# Substitutions in an antibody Fv against a C_GCAxxG_C_C family protein

Target, a C_GCAxxG_C_C family protein from Rhodospirillales: MSERIETAIEIFGPENCNCSQAVAVAFGEDVGMEKPMAMDVARGFGGGIGRFGLTCGAVTGALMILGLKVSKDEPDEKKAKAKAYEMAGEFRTKFEARHGTMECKSLVGIDLSTEEGKKLNDEKKITRTLCPDFVRTAAEILDDMV

Starting Fv (heavy chain H: and light chain L:, each numbered sequentially; target residues take no prefix): VH: QVQLVQSGAEVKKPGSSVKVSCKASGGTLSYYPISWVRQAPGQGLEWMGWIIPYDGIENYAQKFQGRVIITADESSNTAYMELNSLKSEDTAVYYCAKNGPPQDDSGYSSSRDPAGIWGQGTMVTVSS VL: DIVLTQTPLSLPVSLGDQASISCRSSQSLTFGNGITFLHWYLQKPGQSPKLLIYKASNRASGVPDRFSGSGSGTDFTLKISRVEAEDLGVYFCSQMDVIFEATFGAGTKLELK

Predicted structure:
């Protein structure tokens, strides 16, 4: 397991980083993003965008990294946009091959925006147990792409 | 290739406790659930609980809640199951198992993978 | 708790026969991500269980292609296209999702007539 993948898994947790922050911090230096900015930019994407169960934070963190990589490699905006969409598609295909979807609610099987979902999550440790797997997958895909 | 090796057979008296160890070699236990499953003679399989050693998250079957303690020591790559207040019906083979398909070279592993790697089992006999 | 009901409990066969084992769950095992968390194990006498099929239809490494799994929701089937002597033993279906309590079916003993 590469150093960046280990870093993403190790800093993910309820007290430290959400999934998006973990991925963005672990890969940020290689694309010119300092840790404080990675923490700030990725903060709102936890819990599938603020706990609404939309796109998984590990995925959104990875897409931030891919966008910055494209900016470093491609100065023409039209070509940069096309390349970023191409890389997002590659990421999606690989992530969905492993996990079936990128939607947080579907990945964890509960709705964190409801009181019932929050209670079940607290009791069964669902996101604490499952989300490291999504962070690991995103980091492994990024390790091949960045 | 990960292998799980369990501690040896034990004979215990009713009311005592047993602690079975499960040492991994060829890979780390840290990121995956390590389950404990028992099988009484001539009976089926009964899940007791699991732990994820990395962050100490644990879950116990309702039947064993309050009697079983599952722990892990990352430095020795070893998981433990302690069963207290033993009764004769606790006589069984106790298995540890690690999530993940055995010998998967994909580079991706998940805590949702099935228990693909099992220890050899530890016979615990409870008799007076 | 999720209850897994296996049928039959005993399945006498001759070598070369096709065998079919059923497992029914009290609740759907297909979750919102489309993945089904139903697994199959074989336990030979004196041995630990061995994973055969995971997530309903995927063969574990080293498992011959004469083994196949199918099903979704609550109904699942394990098939052996041509039974060999090494296939004899007790087959268990299992749901072992890290979030929920794991459960096992009662087992199906595949044995010679």
């Amino acid at each position: 397991m590469s150093e960046r993948i280990e870093t993403a898994i190790e800093i993910f947790g309820p007290e430290n980083c959400n999934c998006s922050q973990a991925v963005a911090v672990a890969f940020g230096e290689d694309v010119g993003m300092e840790k404080p900015m990675a923490m700030d930019v990725a903060r709102g994407f936890g819990g599938g965008i603020g706990r609404f169960g939309l796109t998984c934070g590990a995925v959104t963190g990875a897409l931030m990294i891919l966008g910055l990589k494209v900016s470093k490699d491609e100065p023409d905006e039209k070509k940069a946009k096309a390349k970023a969409y191409e890389m997002a598609g590659e990421f999606r295909t690989k992530f969905e091959a492993r996990h079936g979807t990128m939607e947080c609610k579907s990945l964890v099987g509960i709705d964190l925006s409801t009181e019932e979902g929050k209670k079940l999550n607290d009791e069964k440790k669902i996101t604490r147990t499952l989300c490291p797997d999504f962070v690991r997958t995103a980091a492994e895909i990024l390790d091949d792409m960045v | 290739q990960v292998q799980l090796v369990q501690s040896g057979a034990e004979v215990k008296k009713p009311g005592s406790s047993v602690k079975v160890s499960c040492k991994a070699s060829g890979g780390t236990l840290s990121y995956y659930p390590i389950s404990w499953v028992r099988q009484a003679p001539g009976q089926g399989l009964e899940w007791m609980g699991w732990i994820i050693p990395y962050d100490g998250i644990e879950n116990y079957a309702q039947k064993f809640q309050g009697r079983v303690i599952i722990t892990a020591d990352e430095s020795s790559n070893t998981a433990y199951m302690e069963l207290n207040s033993l009764k004769s019906e606790d006589t069984a083979v106790y298995y540890c198992a690690k999530n993940g398909p055995p010998q998967d070279d994909s580079g991706y592993s998940s805590s949702r993978d099935p228990a693909g790697i099992w220890g050899q089992g530890t016979m615990v006999t409870v008799s007076s | 708790d999720i209850v897994l009901t296996q049928t039959p409990l005993s399945l006498p066969v001759s070598l070369g026969d096709q065998a079919s084992i059923s497992c029914r769950s009290s609740q759907s095992l297909t979750f919102g991500n489309g993945i089904t968390f139903l697994h199959w194990y074989l336990q030979k006498p004196g041995q630990s269980p061995k994973l055969l099929i995971y997530k309903a239809s995927n063969r574990a490494s080293g498992v011959p292609d004469r083994f196949s799994g199918s099903g979704s929701g609550t109904d699942f089937t394990l098939k052996i296209s041509r039974v060999e002597a090494e296939d004899l033993g007790v087959y268990f279906c299992s749901q072992m999702d890290v979030i929920f309590e794991a459960t096992f079916g009662a087992g199906t003993k595949l044995e010679l007539k």

All structures here are computed, so every effect on binding is a prediction rather than a measurement.

## 1. L:Val98Thr

In the L:Val98Thr variant, the predicted interaction with the target is weakened. This CDR-L3 valine has no steady target contact, and with the similarly sized but polar threonine the Fv cannot be placed reliably. The contacts do not explain the loss, and valine stays.

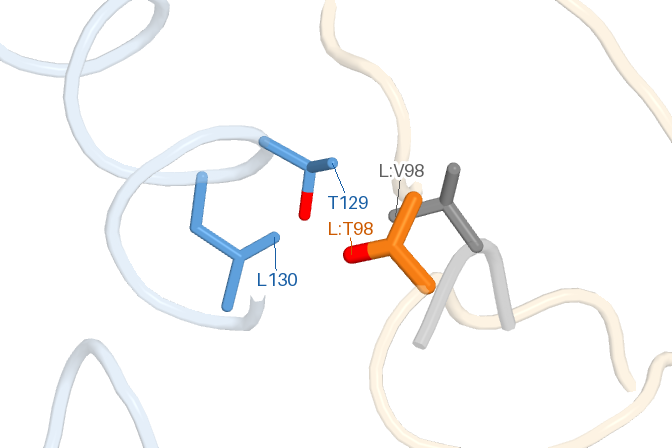
L:Val98Thr with target Thr129 and Leu130, showing the old side chain in gray, the new in orange and target residues in blue. These views use one predicted model apiece and draw its polar contacts as dashes; the text counts only contacts that most of the models share.

## 2. H:Pro101Leu + H:Gly107Tyr + H:Ser111Ala

If H:Pro101Leu + H:Gly107Tyr + H:Ser111Ala is tested, it should come out behind the parent sequence. Within CDR-H3, H:Pro101 makes no lasting contact, H:Gly107 grazes Glu140, and H:Ser111 hydrogen-bonds to Asp133 and the Thr129 backbone. The variant has no dependable binding geometry. Losing the serine hydroxyl may matter, but replacing proline and glycine could also reshape the loop.

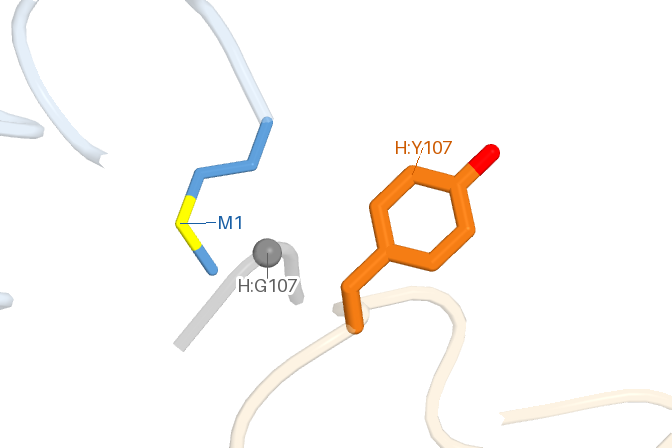
H:Gly107Tyr with target Met1, the variant laid onto the parent's pose.

## 3. H:Ile57Ala

Applied to this binder, H:Ile57Ala is predicted to be detrimental to binding. The CDR-H2 isoleucine rests against Lys125 and Arg128, whose long side chains offer nonpolar surface beneath their charged tips. With alanine, no convincing complex emerges, perhaps because a methyl group cannot reach that surface.

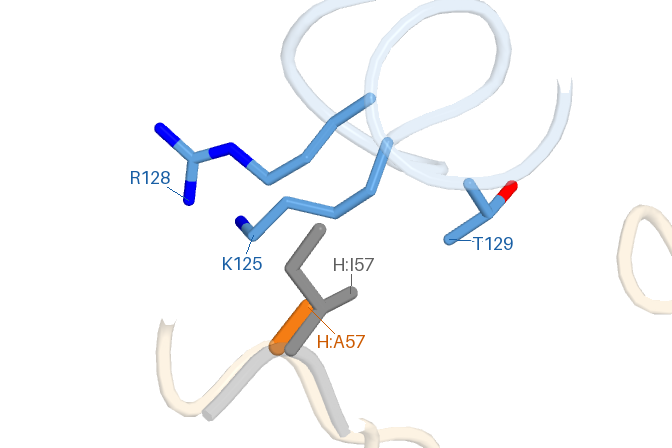
H:Ile57Ala with target Lys125, Arg128 and Thr129.

## 4. H:Tyr108Phe

The thing to know about H:Tyr108Phe is that it weakens the modeled interaction. The CDR-H3 tyrosine lies against Arg98, Thr137, Glu140 and Ile141, whereas the variant's placement is uncertain. Only the hydroxyl is removed, suggesting that this largely polar patch prefers a ring with a polar tip.

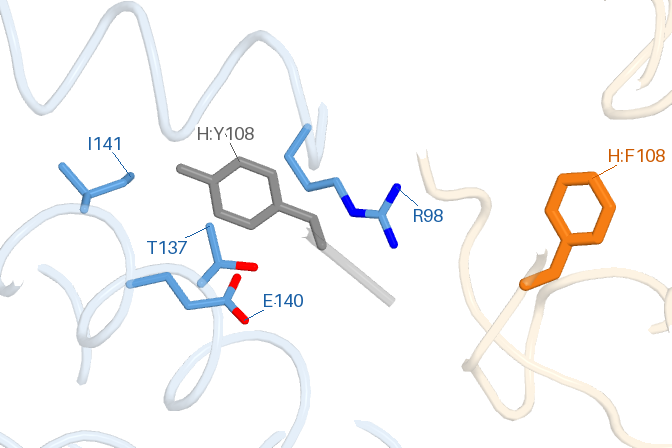
H:Tyr108Phe with target Arg98, Thr137, Glu140 and Ile141, the variant laid onto the parent's pose.

## 5. H:Ser30Arg

With H:Ser30Arg in place, the binder is expected to outperform the parent sequence. The CDR-H1 serine has no stable partner, but the longer, positively charged arginine forms a salt bridge with Glu10, the likely source of the gain. Nearby, H:Tyr31 picks up Met1 and H:Tyr54 shifts from Glu10 toward Ile9 and Gly13, while H:Tyr108 leaves Arg98. The substitution is carried forward.

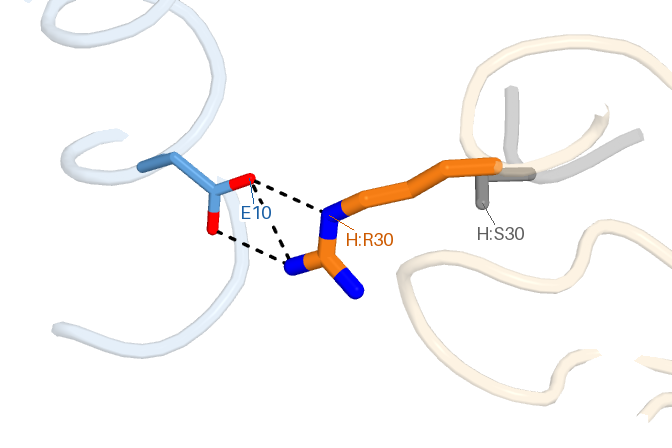
H:Ser30Arg with target Glu10.

## 6. L:Phe31Asp

In the L:Phe31Asp variant, the computed interaction is greatly weakened. The CDR-L1 phenylalanine covers Val108 and Gly109, and with aspartate the Fv finds no well-defined position. A short, charged side chain is probably a poor match for this nonpolar patch.

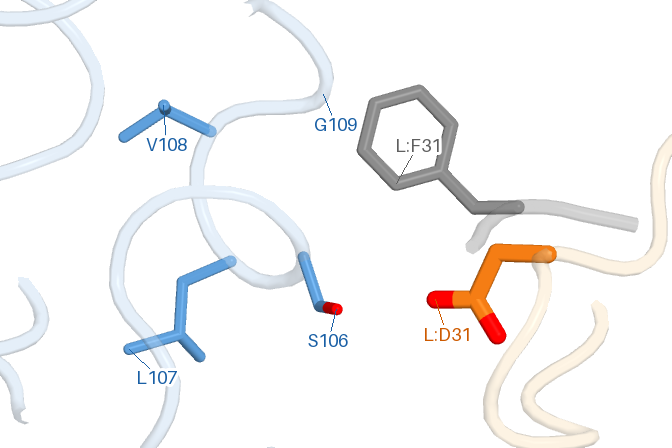
L:Phe31Asp with target Ser106, Leu107, Val108 and Gly109.

## 7. H:Ser111Thr + L:Gly32Pro + L:Ala56Val

If H:Ser111Thr + L:Gly32Pro + L:Ala56Val is tested, it is predicted to come out far ahead of the parent sequence. H:Ser111 by now only brushes Thr129, whereas threonine hydrogen-bonds to the Thr129 backbone and to Asp133, against which it also packs. In CDR-L1, proline turns a glancing contact with Ser106 into packing. The CDR-L2 position, L:56, has no steady contact with either side chain.

Elsewhere, H:Tyr54 gains a hydrogen bond to Ile9 and H:Ser109 to Arg136, while L:Asn33 loses its bond to His99. Branched threonine and rigid proline may steady their loops, but no single substitution can be credited. All three are carried forward.

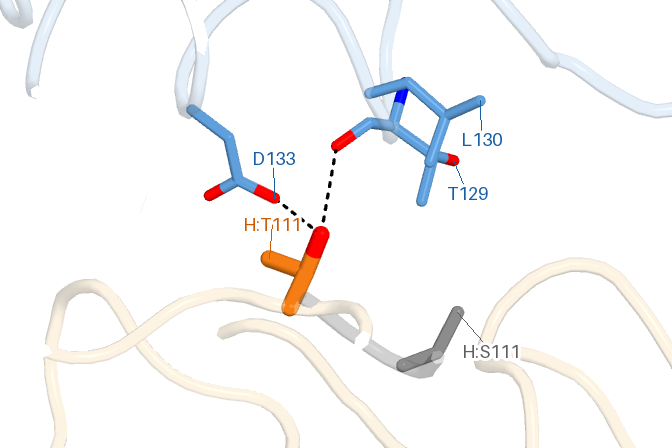
H:Ser111Thr with target Thr129, Leu130 and Asp133, the parent laid onto the new pose.

## 8. H:Tyr108Asp

Applied to this binder, H:Tyr108Asp is predicted to impair binding. Tyrosine leans on Arg98 and Glu140; aspartate holds neither, and the H:Ser109 backbone bond to Arg136 disappears, although L:Asn33 regains His99. A small carboxylate apparently cannot replace the ring's broad surface.

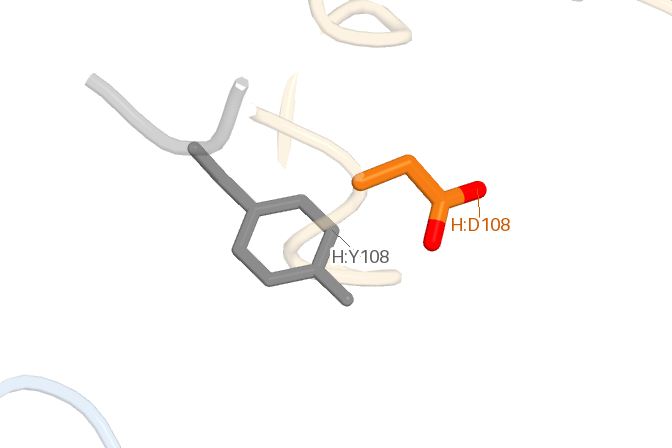
H:Tyr108Asp, the parent laid onto the new pose, with no target residue close enough to draw.

## 9. H:Ile57Val + H:Tyr108Asp + L:Phe31Tyr

The main point about H:Ile57Val + H:Tyr108Asp + L:Phe31Tyr is that it sharply weakens the predicted interaction. H:Val57 keeps Arg128 but loses Lys125, and H:Asp108 keeps Arg98 but loses Glu140. L:Tyr31 preserves the packing against Val108 and Gly109 and adds a hydrogen bond to the Val108 backbone. The aspartate, unfavorable alone, probably contributes; the effects of the other two cannot be separated.

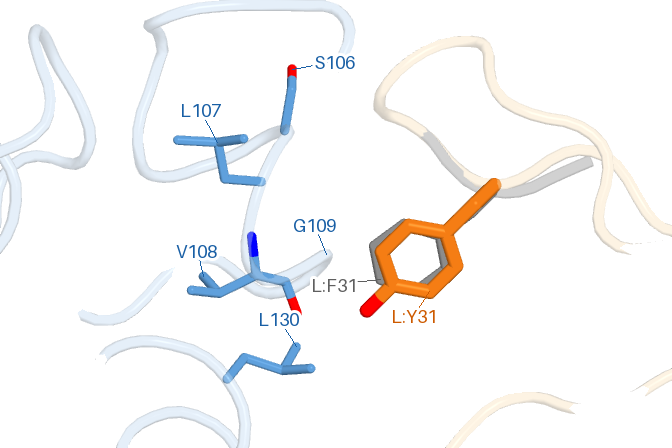
L:Phe31Tyr with target Ser106 to Gly109 and Leu130.

## 10. L:Phe31Leu

With L:Phe31Leu in place, the binder is expected to underperform the parent sequence. Leucine loses the contacts with Val108 and Gly109, and hydrogen bonds from H:Tyr54, H:Ser109 and H:Thr111 lapse, despite new packing by L:Ile35 and L:Ile99. Hydrophobicity alone seems insufficient here: the reach and flat face of a ring may be needed.

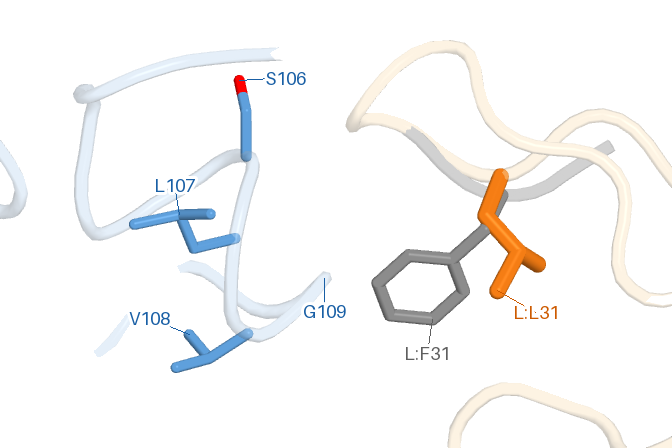
L:Phe31Leu with target Ser106, Leu107, Val108 and Gly109.

## 11. H:Tyr32His

In the H:Tyr32His variant, the modeled interaction is strengthened. The CDR-H1 tyrosine scarcely reaches Met1 and histidine has no steady partner, so direct contacts do not explain the gain. The smaller ring may let other residues settle differently: H:Tyr31 now meets Glu6, and H:Tyr108 meets Ile9 and Pro132, although H:Tyr54, H:Ser109 and H:Ser110 give up hydrogen bonds. Histidine joins the parent sequence.

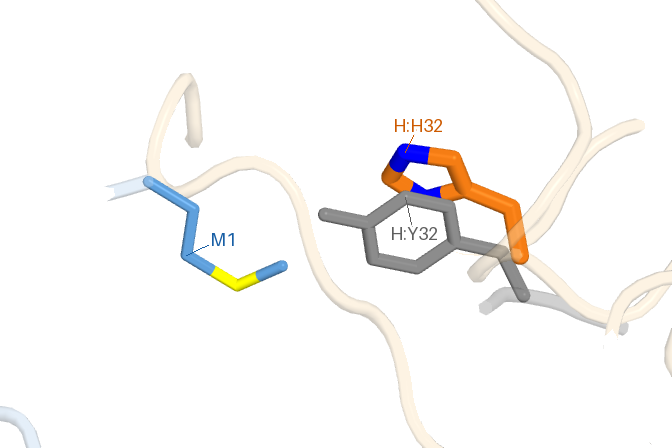
H:Tyr32His with target Met1.

## 12. H:Tyr54Met + H:Tyr108Phe + H:Ser110Arg

If H:Tyr54Met + H:Tyr108Phe + H:Ser110Arg is tested, it should fall behind the parent sequence. Methionine retains the CDR-H2 contact with Ile9. H:Tyr108 sits against Ile9, Pro132, Asp133 and Arg136 and hydrogen-bonds to the Asp133 backbone, but phenylalanine merely skims Arg136. H:Arg110, despite its complementary charge, only grazes Asp133, where serine packs. The missing hydroxyl is a plausible contributor, given variant 4.

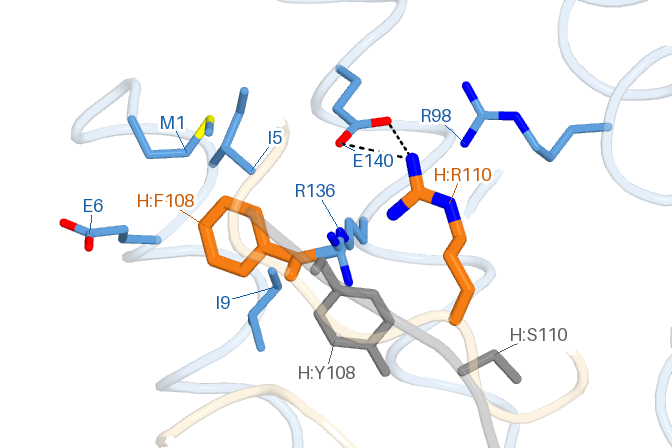
H:Tyr108Phe + H:Ser110Arg with target residues including Ile9, Arg98, Arg136 and Glu140.

## 13. H:Tyr54Ile + H:Ser110Ile + L:Phe100Leu

Applied together, H:Tyr54Ile + H:Ser110Ile + L:Phe100Leu are predicted to be detrimental to binding. H:Ile110 keeps Asp133 and adds Arg98, and H:Thr111 gains hydrogen bonds to Asp133. However, H:Ile54 loosens the contact with Ile9, and in CDR-L3, leucine trades packing against Ile126, Thr129 and Leu130 for faint contacts with Lys124 and Thr129. Losing the aromatic rings may outweigh the gains, though none of these substitutions is tested alone.

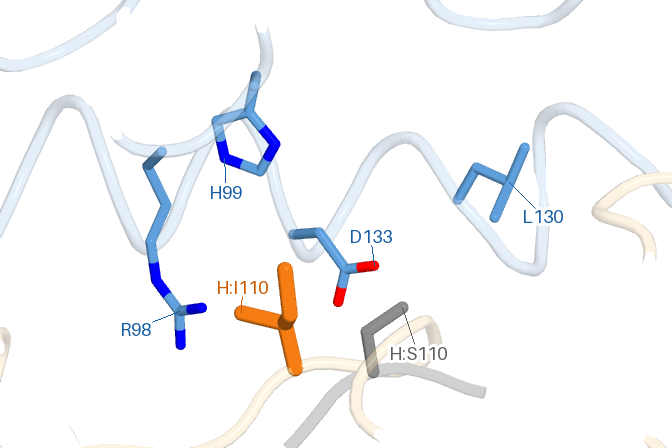
H:Ser110Ile with target Arg98, His99, Leu130 and Asp133.

## 14. H:Arg30Asp

The thing to know about H:Arg30Asp is that it greatly weakens the computed interaction. The salt bridge with Glu10 vanishes, and aspartate finds no other partner. H:Tyr31 also loses its packing against Met1 and Glu10, as does H:Tyr108 against Asp133. Together with variant 5, this suggests that Glu10 favors a long, positive side chain.

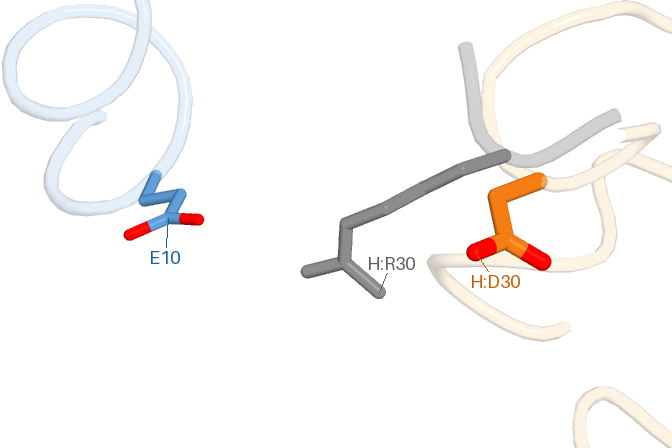
H:Arg30Asp with target Glu10.

## What the predictions favor

The best design carries H:Ser30Arg + H:Tyr32His + H:Ser111Thr + L:Gly32Pro + L:Ala56Val. It is predicted to bind far better than the starting Fv, with a confidently modeled interface.

Final sequence: VH: QVQLVQSGAEVKKPGSSVKVSCKASGGTLRYHPISWVRQAPGQGLEWMGWIIPYDGIENYAQKFQGRVIITADESSNTAYMELNSLKSEDTAVYYCAKNGPPQDDSGYSSTRDPAGIWGQGTMVTVSS VL: DIVLTQTPLSLPVSLGDQASISCRSSQSLTFPNGITFLHWYLQKPGQSPKLLIYKVSNRASGVPDRFSGSGSGTDFTLKISRVEAEDLGVYFCSQMDVIFEATFGAGTKLELK

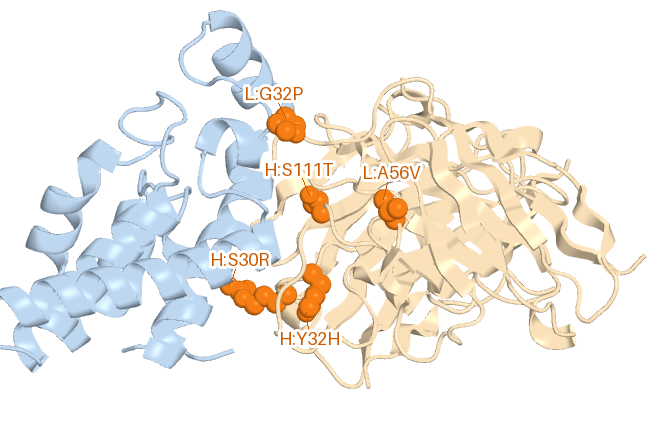
The final complex, with the target pale blue, the binder pale orange and side chains that differ from the start as orange spheres.

The predictions favor arginine at H:30 opposite Glu10, an aromatic ring at L:31 over Leu107 to Gly109, and tyrosine, hydroxyl included, at H:108 beside Pro132, Asp133 and Arg136. They also prefer isoleucine at H:57 against Arg128 and, apparently indirectly, histidine at H:32.

Support for threonine at H:111, proline at L:32, serine at H:110 and aromatic rings at H:54 and L:100 comes only from combined substitutions. H:Tyr31 on the target's N-terminal segment, H:Trp50 on Thr129 and the H:Asp104 salt bridge with Arg98 also form part of the interface but are never varied.

The changes to avoid, by these predictions, are aspartate at H:30, H:108 or L:31, threonine at L:98, and trimming the large side chains that already rest against the target.